Editing a minibinder against an acyl carrier protein

A serine, in the Asp-Ser-Leu motif where acyl carrier proteins normally bear their phosphopantetheine arm, was the landmark of this site. The target was an acyl carrier protein from Actinomycetota, and the binder was an 84-residue minibinder. Every structure and outcome here was computed, and nothing was measured.

Target sequence: MTTSSDLAQRLLELTAEQLSVAPAQLVRDAGLVTDLGLDSLAAIEWGMAIEDAFGLSLPEDALERVSTYGEVEELVHRLARAQG

Starting binder: SLPEKIKEYIKIAEYFIEEFRGHRRIRKYMSYPYRQLSEKGELPSKDFLEKFSERLEEFREEGDGVSKELIDEAKDFLKILLAQ

Folding the sequences together gives this model.
């Protein structure tokens, strides 16, 4: 059973690997485009990785609607609760 | 005209989404151009199209069970979009 703190840590590790960024860069207010360099293809790949890791289904434009890493973390928590 | 060509491109993207129905990653990548064309009437960025073409070649080289001919057709479609 995945706890809230376990989910946050798993998401951090996944994201660092998927976006090729240092875990230290994944602060709550890190801008996905401006600070982390996210582009459309990387967002699609990252979204699929999140779905696989957490057993979730993301809306196709979900990562287009968020601006910061903290917003993604909140989205994943919400969907995990709703779909769990 | 470009508006009329966009209607044609939507149909082609739909074709590839159906043909790649067993290949989640390629289907997800093709869904983005489809949404740009059908919902926004816009071509995807050249950067996206180039990266997607590279990803298709990676799938082709890896021999992951997808038809090489289908991948080549999809790459030709991306070249058509790039030429716009």
């Amino acid at each position: 059973m995945t706890t809230s703190s376990d989910l946050a840590q798993r998401l951090l590790e996944l994201t660092a690997e998927q976006l090729s960024v240092a875990p230290a860069q994944l602060v709550r207010d890190a801008g996905l485009v401006t600070d982390l360099g996210l582009d459309s293809l990387a967002a699609i790949e990252w979204g699929m990785a999140i779905e696989d890791a957490f057993g979730l289904s993301l809306p196709e434009d979900a990562l287009e609607r968020v601006s910061t890493y903290g917003e993604v973390e909140e989205l994943v928590h919400r969907l995990a609760r709703a779909q769990g | 005209s470009l508006p009329e060509k966009i209607k044609e491109y939507i149909k082609i993207a739909e074709y590839f989404i159906e043909e790649f129905r067993g290949h989640r990653r390629i289907r997800k990548y093709m869904s983005y151009p489809y949404r740009q064309l059908s919902e926004k009437g816009e071509l995807p960025s050249k950067d996206f199209l180039e990266k997607f073409s590279e990803r298709l070649e990676e799938f082709r080289e890896e021999g992951d069970g997808v038809s090489k001919e289908l991948i080549d057709e999809a790459k030709d479609f991306l070249k058509i979009l790039l030429a716009q």

On the target, that serine, S40, lay beside a hydrophobic strip formed by L41, I44 and M48. Acidic residues surrounded it: E45, E51, D52 and E64 in helices, and D39, E60 and D61 in loops. The binder faced the site with helices 2 and 3. Each trial edited the template, meaning the best design so far, and was compared with it.

1. Y32->H in helix 2 and F52->K in helix 3 sent computed binding sharply down. The binder's Y32 had hydrogen-bonded to target S40 and lain against S40 and I44, while F52 only grazed target L41. The variant could not be placed reliably on the target. A smaller, more polar ring may have covered I44 poorly, or the new lysine may have disturbed the binder's own packing, but the edits could not be separated. Both were dropped.

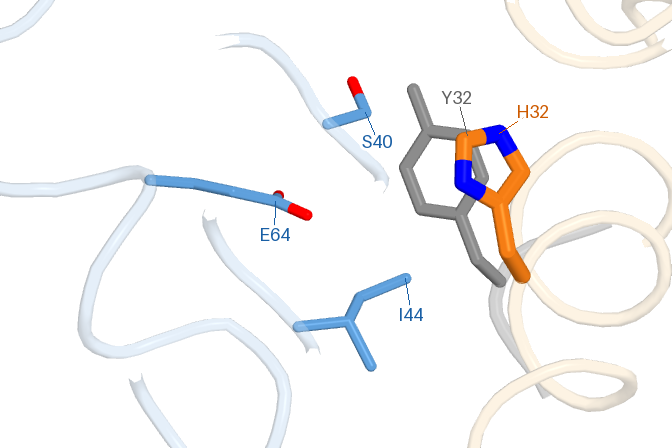
Y32->H, overlaid on the template's pose, with the old side chain in gray, the new one in orange and target S40, I44 and E64 in blue. In every panel, a dashed line is a polar contact in that particular model; the text follows the consensus of the predictions, so the two can differ.

2. With D47->E in helix 3, predicted affinity fell. The aspartate had sat near the like charge of target D39, and so did the glutamate, whose extra length left the repulsion unresolved. Elsewhere, binder S31 gained a hydrogen bond to target E60 and binder K51 gained contact with target L41, so the contacts did not readily explain the decline. D47 stayed.

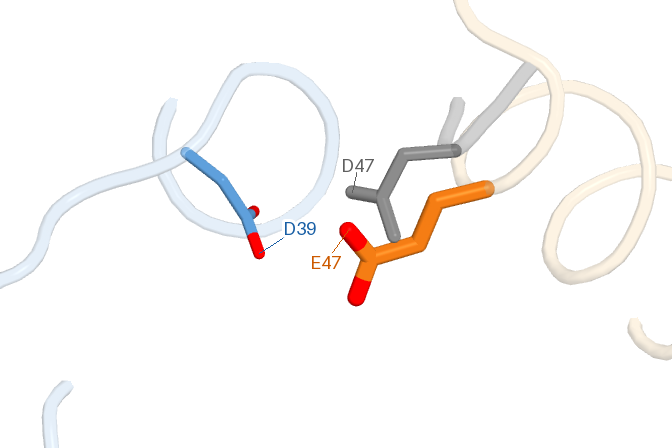
D47->E, shown with target D39.

3. G22->H, in the loop before helix 2, made the modelled interaction stronger. Neither residue made a lasting contact with the target. Replacing a flexible glycine may have restrained the loop leading into the binding helix, though the contacts offered no evidence for this. H22 entered the template.

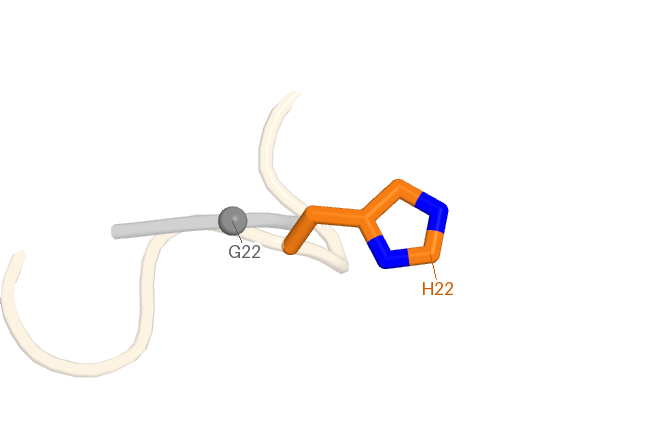
G22->H, with no target residue near enough to be drawn.

4. After R25->P in helix 2, computed binding went up. The arginine had formed a salt bridge with target E45 and rested on target M48, and the proline kept only the M48 contact. Proline often suits the first turn of a helix, so it may have steadied this end while offering the methionine a compact nonpolar surface. The salt bridge was perhaps dispensable because binder R55 also paired with E45. P25 was carried forward.

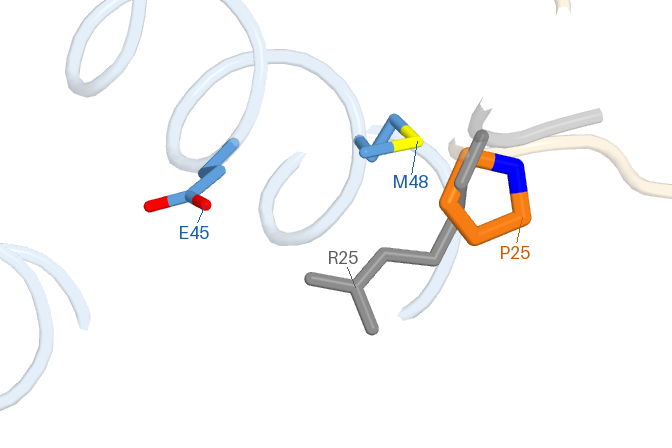
R25->P, shown with target E45 and M48.

5. R35->M in helix 2 lowered predicted affinity. The arginine had lain along target E60 and formed a salt bridge with target E64, whereas the methionine found no stable partner. Length without charge appeared to be of little use against this acidic edge of the site. R35 was retained.

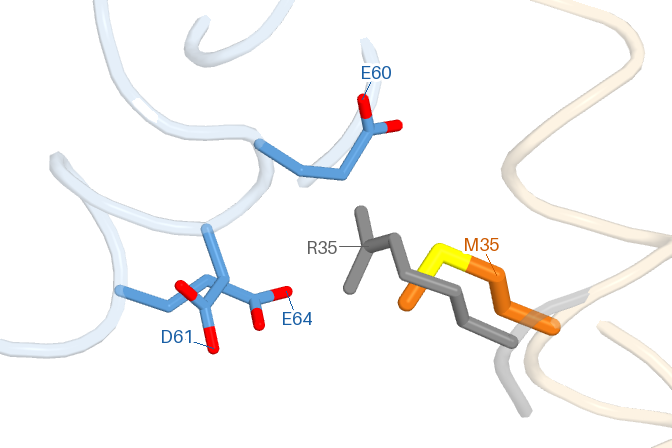
R35->M, shown with target E60, D61 and E64.

6. The modelled interaction became much weaker with P25->L in helix 2 and R55->S in helix 3. In the template, P25 rested on target M48, and R55 both covered target L41 and formed a salt bridge with target E45. No dependable pose emerged for the variant. Serine lacked the reach and charge to do either of the arginine's jobs, a plausible cause, although losing the proline may also have mattered. Neither edit was kept.

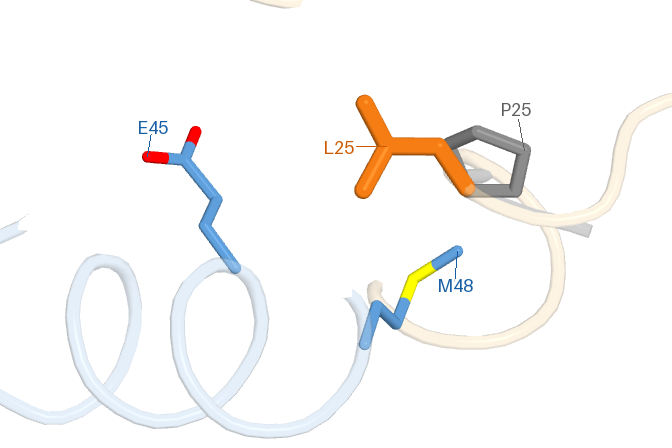
P25->L, shown with target E45 and M48.

7. D47->K and F52->M, both in helix 3, brought computed binding down. The lysine turned the repulsion with target D39 into a salt bridge, and the methionine brushed target L41 as lightly as the phenylalanine had. The contacts alone would have suggested a gain. Possibly the new lysine competed with binder K51, already paired with D39, or F52 was needed within the binder's fold. The template was unchanged.

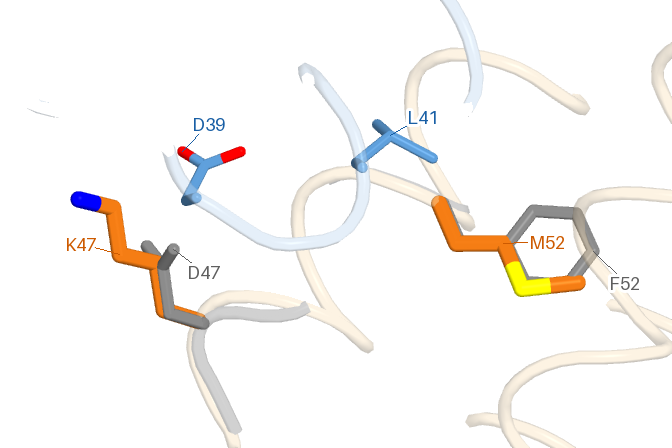
D47->K and F52->M, shown with target D39 and L41.

8. Predicted affinity fell steeply with P25->E and K28->Y, both in helix 2. The glutamate still touched target M48, as the proline had. The tyrosine also kept contact with M48 and reached target E60, but replaced the lysine's salt bridge to target E51 with a hydrogen bond. Elsewhere, binder R27 gained a salt bridge to E60, and binder K51 came onto target L41 as binder R55 left it. Adding a negative charge and removing a positive one probably suited the acidic surface badly, though neither edit could be blamed alone. Both were discarded.

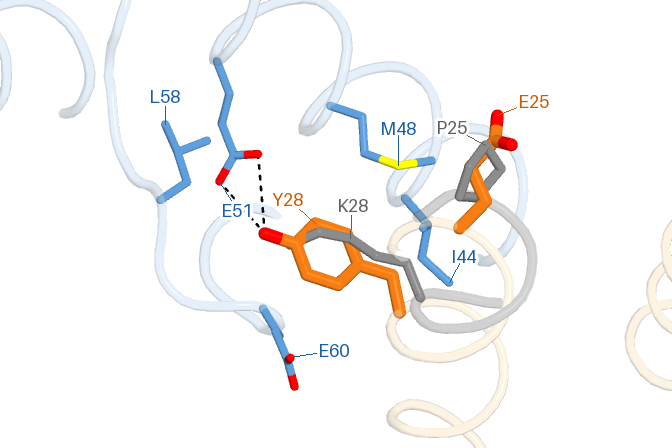
P25->E and K28->Y, shown with target I44, M48, E51, L58 and E60.

9. R24->E in helix 2 left the modelled interaction far weaker. The arginine had formed salt bridges with target E51 and D52, lain on target M48 and hydrogen-bonded to its backbone. The glutamate lost all of this and put a negative charge near E51, while binder R55 lost its contact with target L41. The reversal seemed to turn an anchor into a source of repulsion. R24 remained.

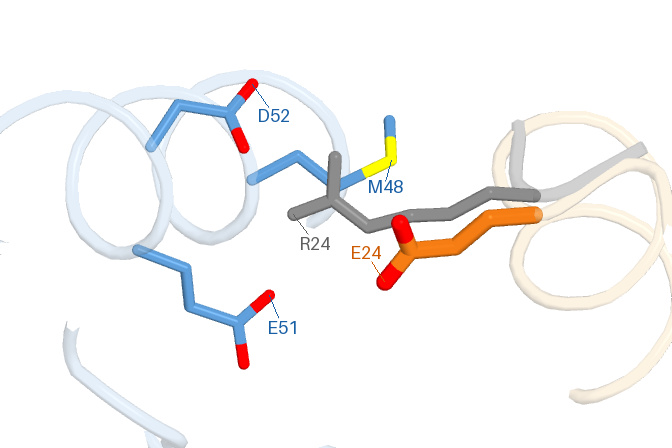
R24->E, shown with target M48, E51 and D52.

10. With R55->I in helix 3, computed binding went down. Isoleucine preserved the packing against target L41 but could not replace the salt bridge to target E45. Binder K28 gained a salt bridge to target E60 and binder K51 reached L41, while binder F48 lost contact with target S40. Nonpolar contact apparently supplied only part of what the arginine offered, and the edit was dropped.

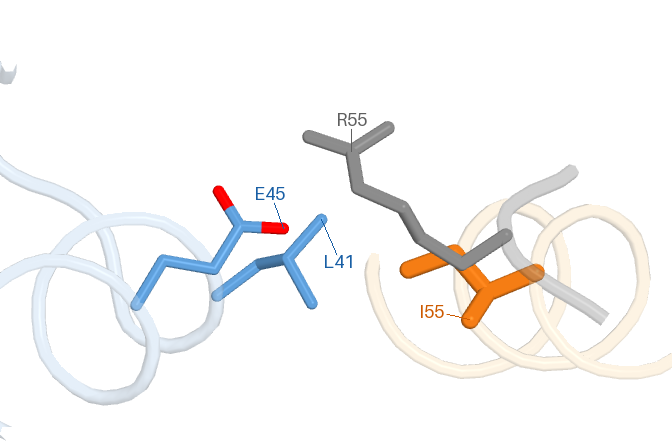
R55->I, shown with target L41 and E45.

11. R55->E, at the same helix 3 position, caused a large fall in predicted affinity. The contact with target L41 disappeared, and the salt bridge to target E45 became a meeting of like charges. Losing the packing and adding repulsion could explain why glutamate fared worse than isoleucine. The template kept R55.

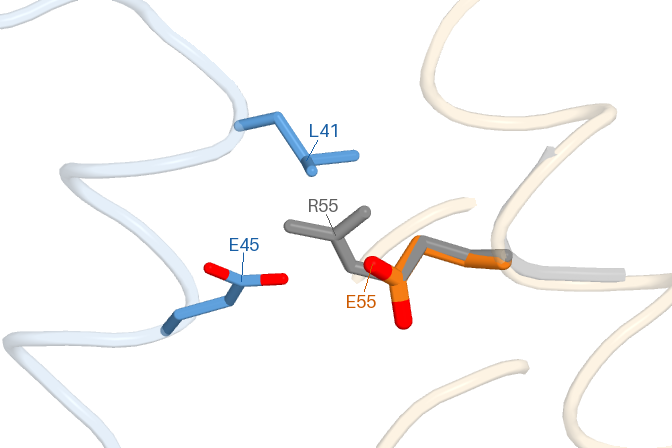
R55->E, shown with target L41 and E45.

12. D47->N and F59->H, both in helix 3, strengthened the modelled interaction. Asparagine, similar in size to aspartate but neutral, replaced the repulsion with a hydrogen bond to target D39. Position 59 had no regular target contact before or after. Relief of the charge conflict was the more visible explanation, but the histidine could have contributed indirectly, and neither edit was tested alone. Both joined the template.

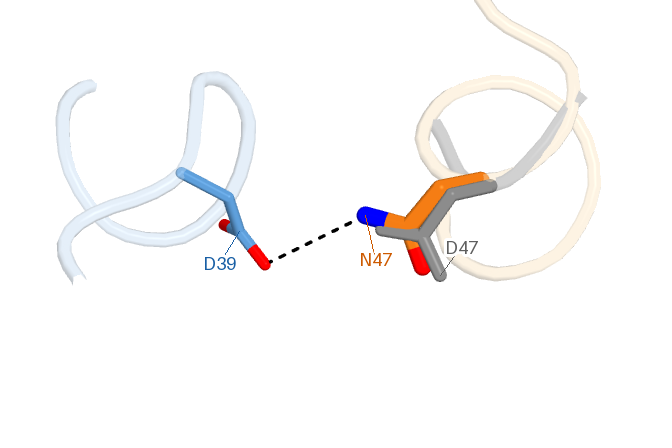
D47->N, shown with target D39.

13. Computed binding went far down with R55->Y in helix 3. The tyrosine held neither the arginine's contact with target L41 nor any other steady contact, leaving target E45 without this charged partner. Bulk was apparently no substitute for a flexible chain with a positive tip. Among the single edits here, only isoleucine had preserved the L41 packing, and it had cost the least. R55 stayed.

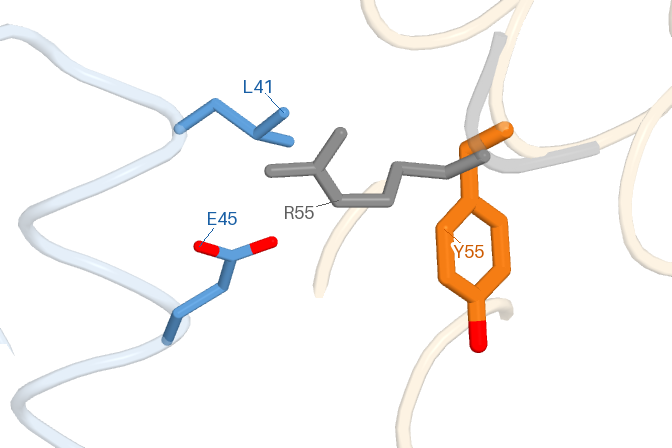
R55->Y, shown with target L41 and E45.

14. Y32->S in helix 2 made predicted affinity fall sharply. In this template the tyrosine hydrogen-bonded to target S40 and lay against S40, I44 and E64. With serine, the binder's placement became uncertain. The hydroxyl survived, but on a side chain probably too short to reach S40 or cover I44. The edit was not kept.

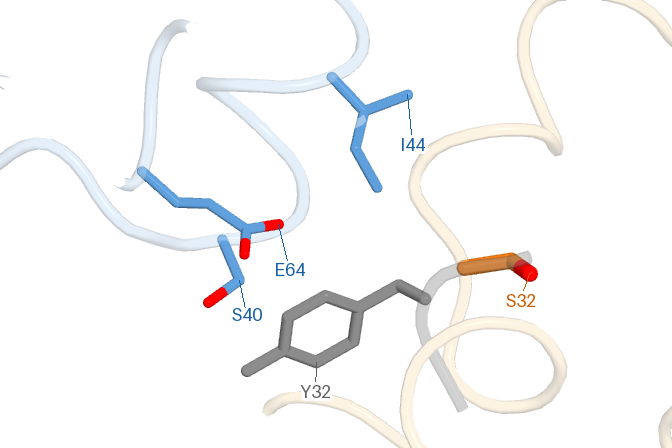
Y32->S, overlaid on the template's pose and shown with target S40, I44 and E64.

15. Y32->L, also in helix 2, left computed binding about level. Leucine kept the packing on target I44 while giving up the hydrogen bond and the contacts with target S40 and E64. Set beside the serine result, this suggested that nonpolar bulk against I44 mattered more than the hydroxyl. With no clear gain, the template retained Y32.

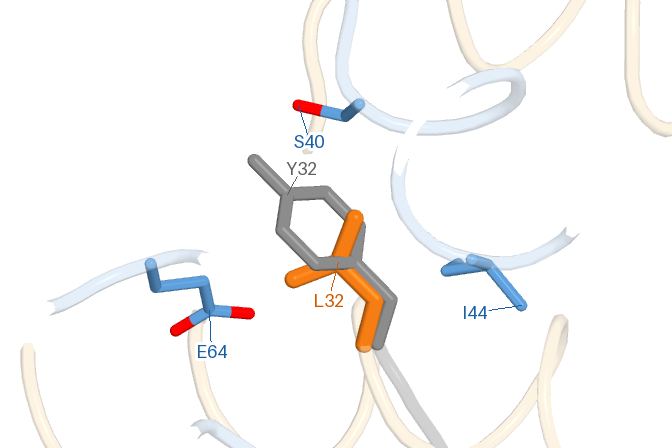
Y32->L, shown with target S40, I44 and E64.

16. Y29->F and Y32->R, both in helix 2, weakened the modelled interaction greatly. Binder Y29 had spanned target L41, I44, E45 and M48 and hydrogen-bonded to E45, with Y32 beside it over target S40, I44 and E64. The variant had no trustworthy pose. Phenylalanine removed the hydroxyl that bonded to E45, and arginine brought charge to the hydrophobic strip, so either or both could have been responsible. Neither was adopted.

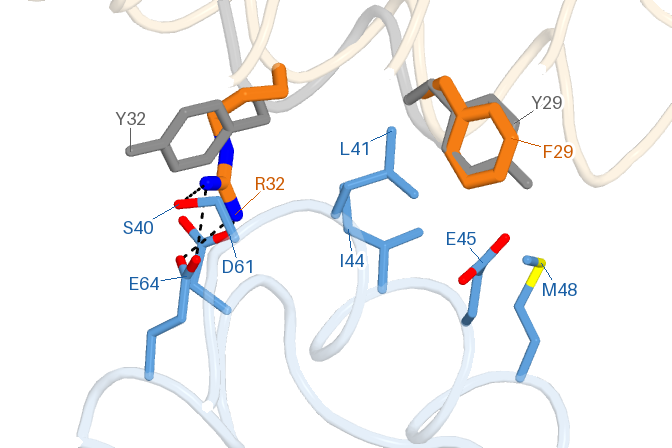
Y29->F and Y32->R, shown with target S40, L41, I44, E45, M48, D61 and E64.

The best design overall came from trial 12 and carried G22->H, R25->P, D47->N and F59->H. Its predicted affinity was far higher than that of the start, and its interface was modelled with confidence.

Final binder: SLPEKIKEYIKIAEYFIEEFRHHRPIRKYMSYPYRQLSEKGELPSKNFLEKFSERLEEHREEGDGVSKELIDEAKDFLKILLAQ

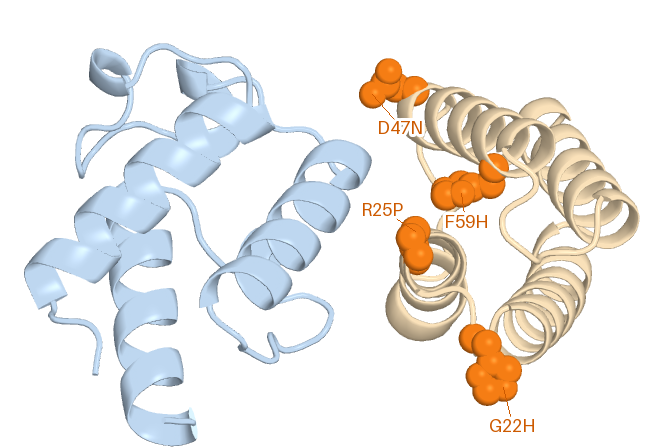
The final complex, with the target in pale blue, the binder in pale orange and the side chains that differ from the start as orange spheres.

The predictions favored a binder that covered the target's hydrophobic strip and met the acids around it with positive charge. Binder Y29, Y32 and F48 formed the cover, with P25 on target M48. Position 32 appeared to need a sizeable hydrophobic side chain, tyrosine or leucine, whereas Y29 and F48 were never edited alone. Around this center, single edits supported arginine at binder position 24 for target E51 and D52, at 35 for E60 and E64, and at 55 for E45 and L41. Binder K28 and K51 added salt bridges to target E51 and D39, and S31 hydrogen-bonded to target E60.

Proline at 25 and histidine at 22 were also favored, as was a neutral asparagine at 47 when paired with H59. The predictions argued against acidic side chains at 24, 47 or 55, uncharged replacements for R35 or R55, and a small polar residue at 32. An extra salt bridge was no guarantee of better computed binding, since one variant gained a bridge at 47 and declined, while another lost one at 25 and improved.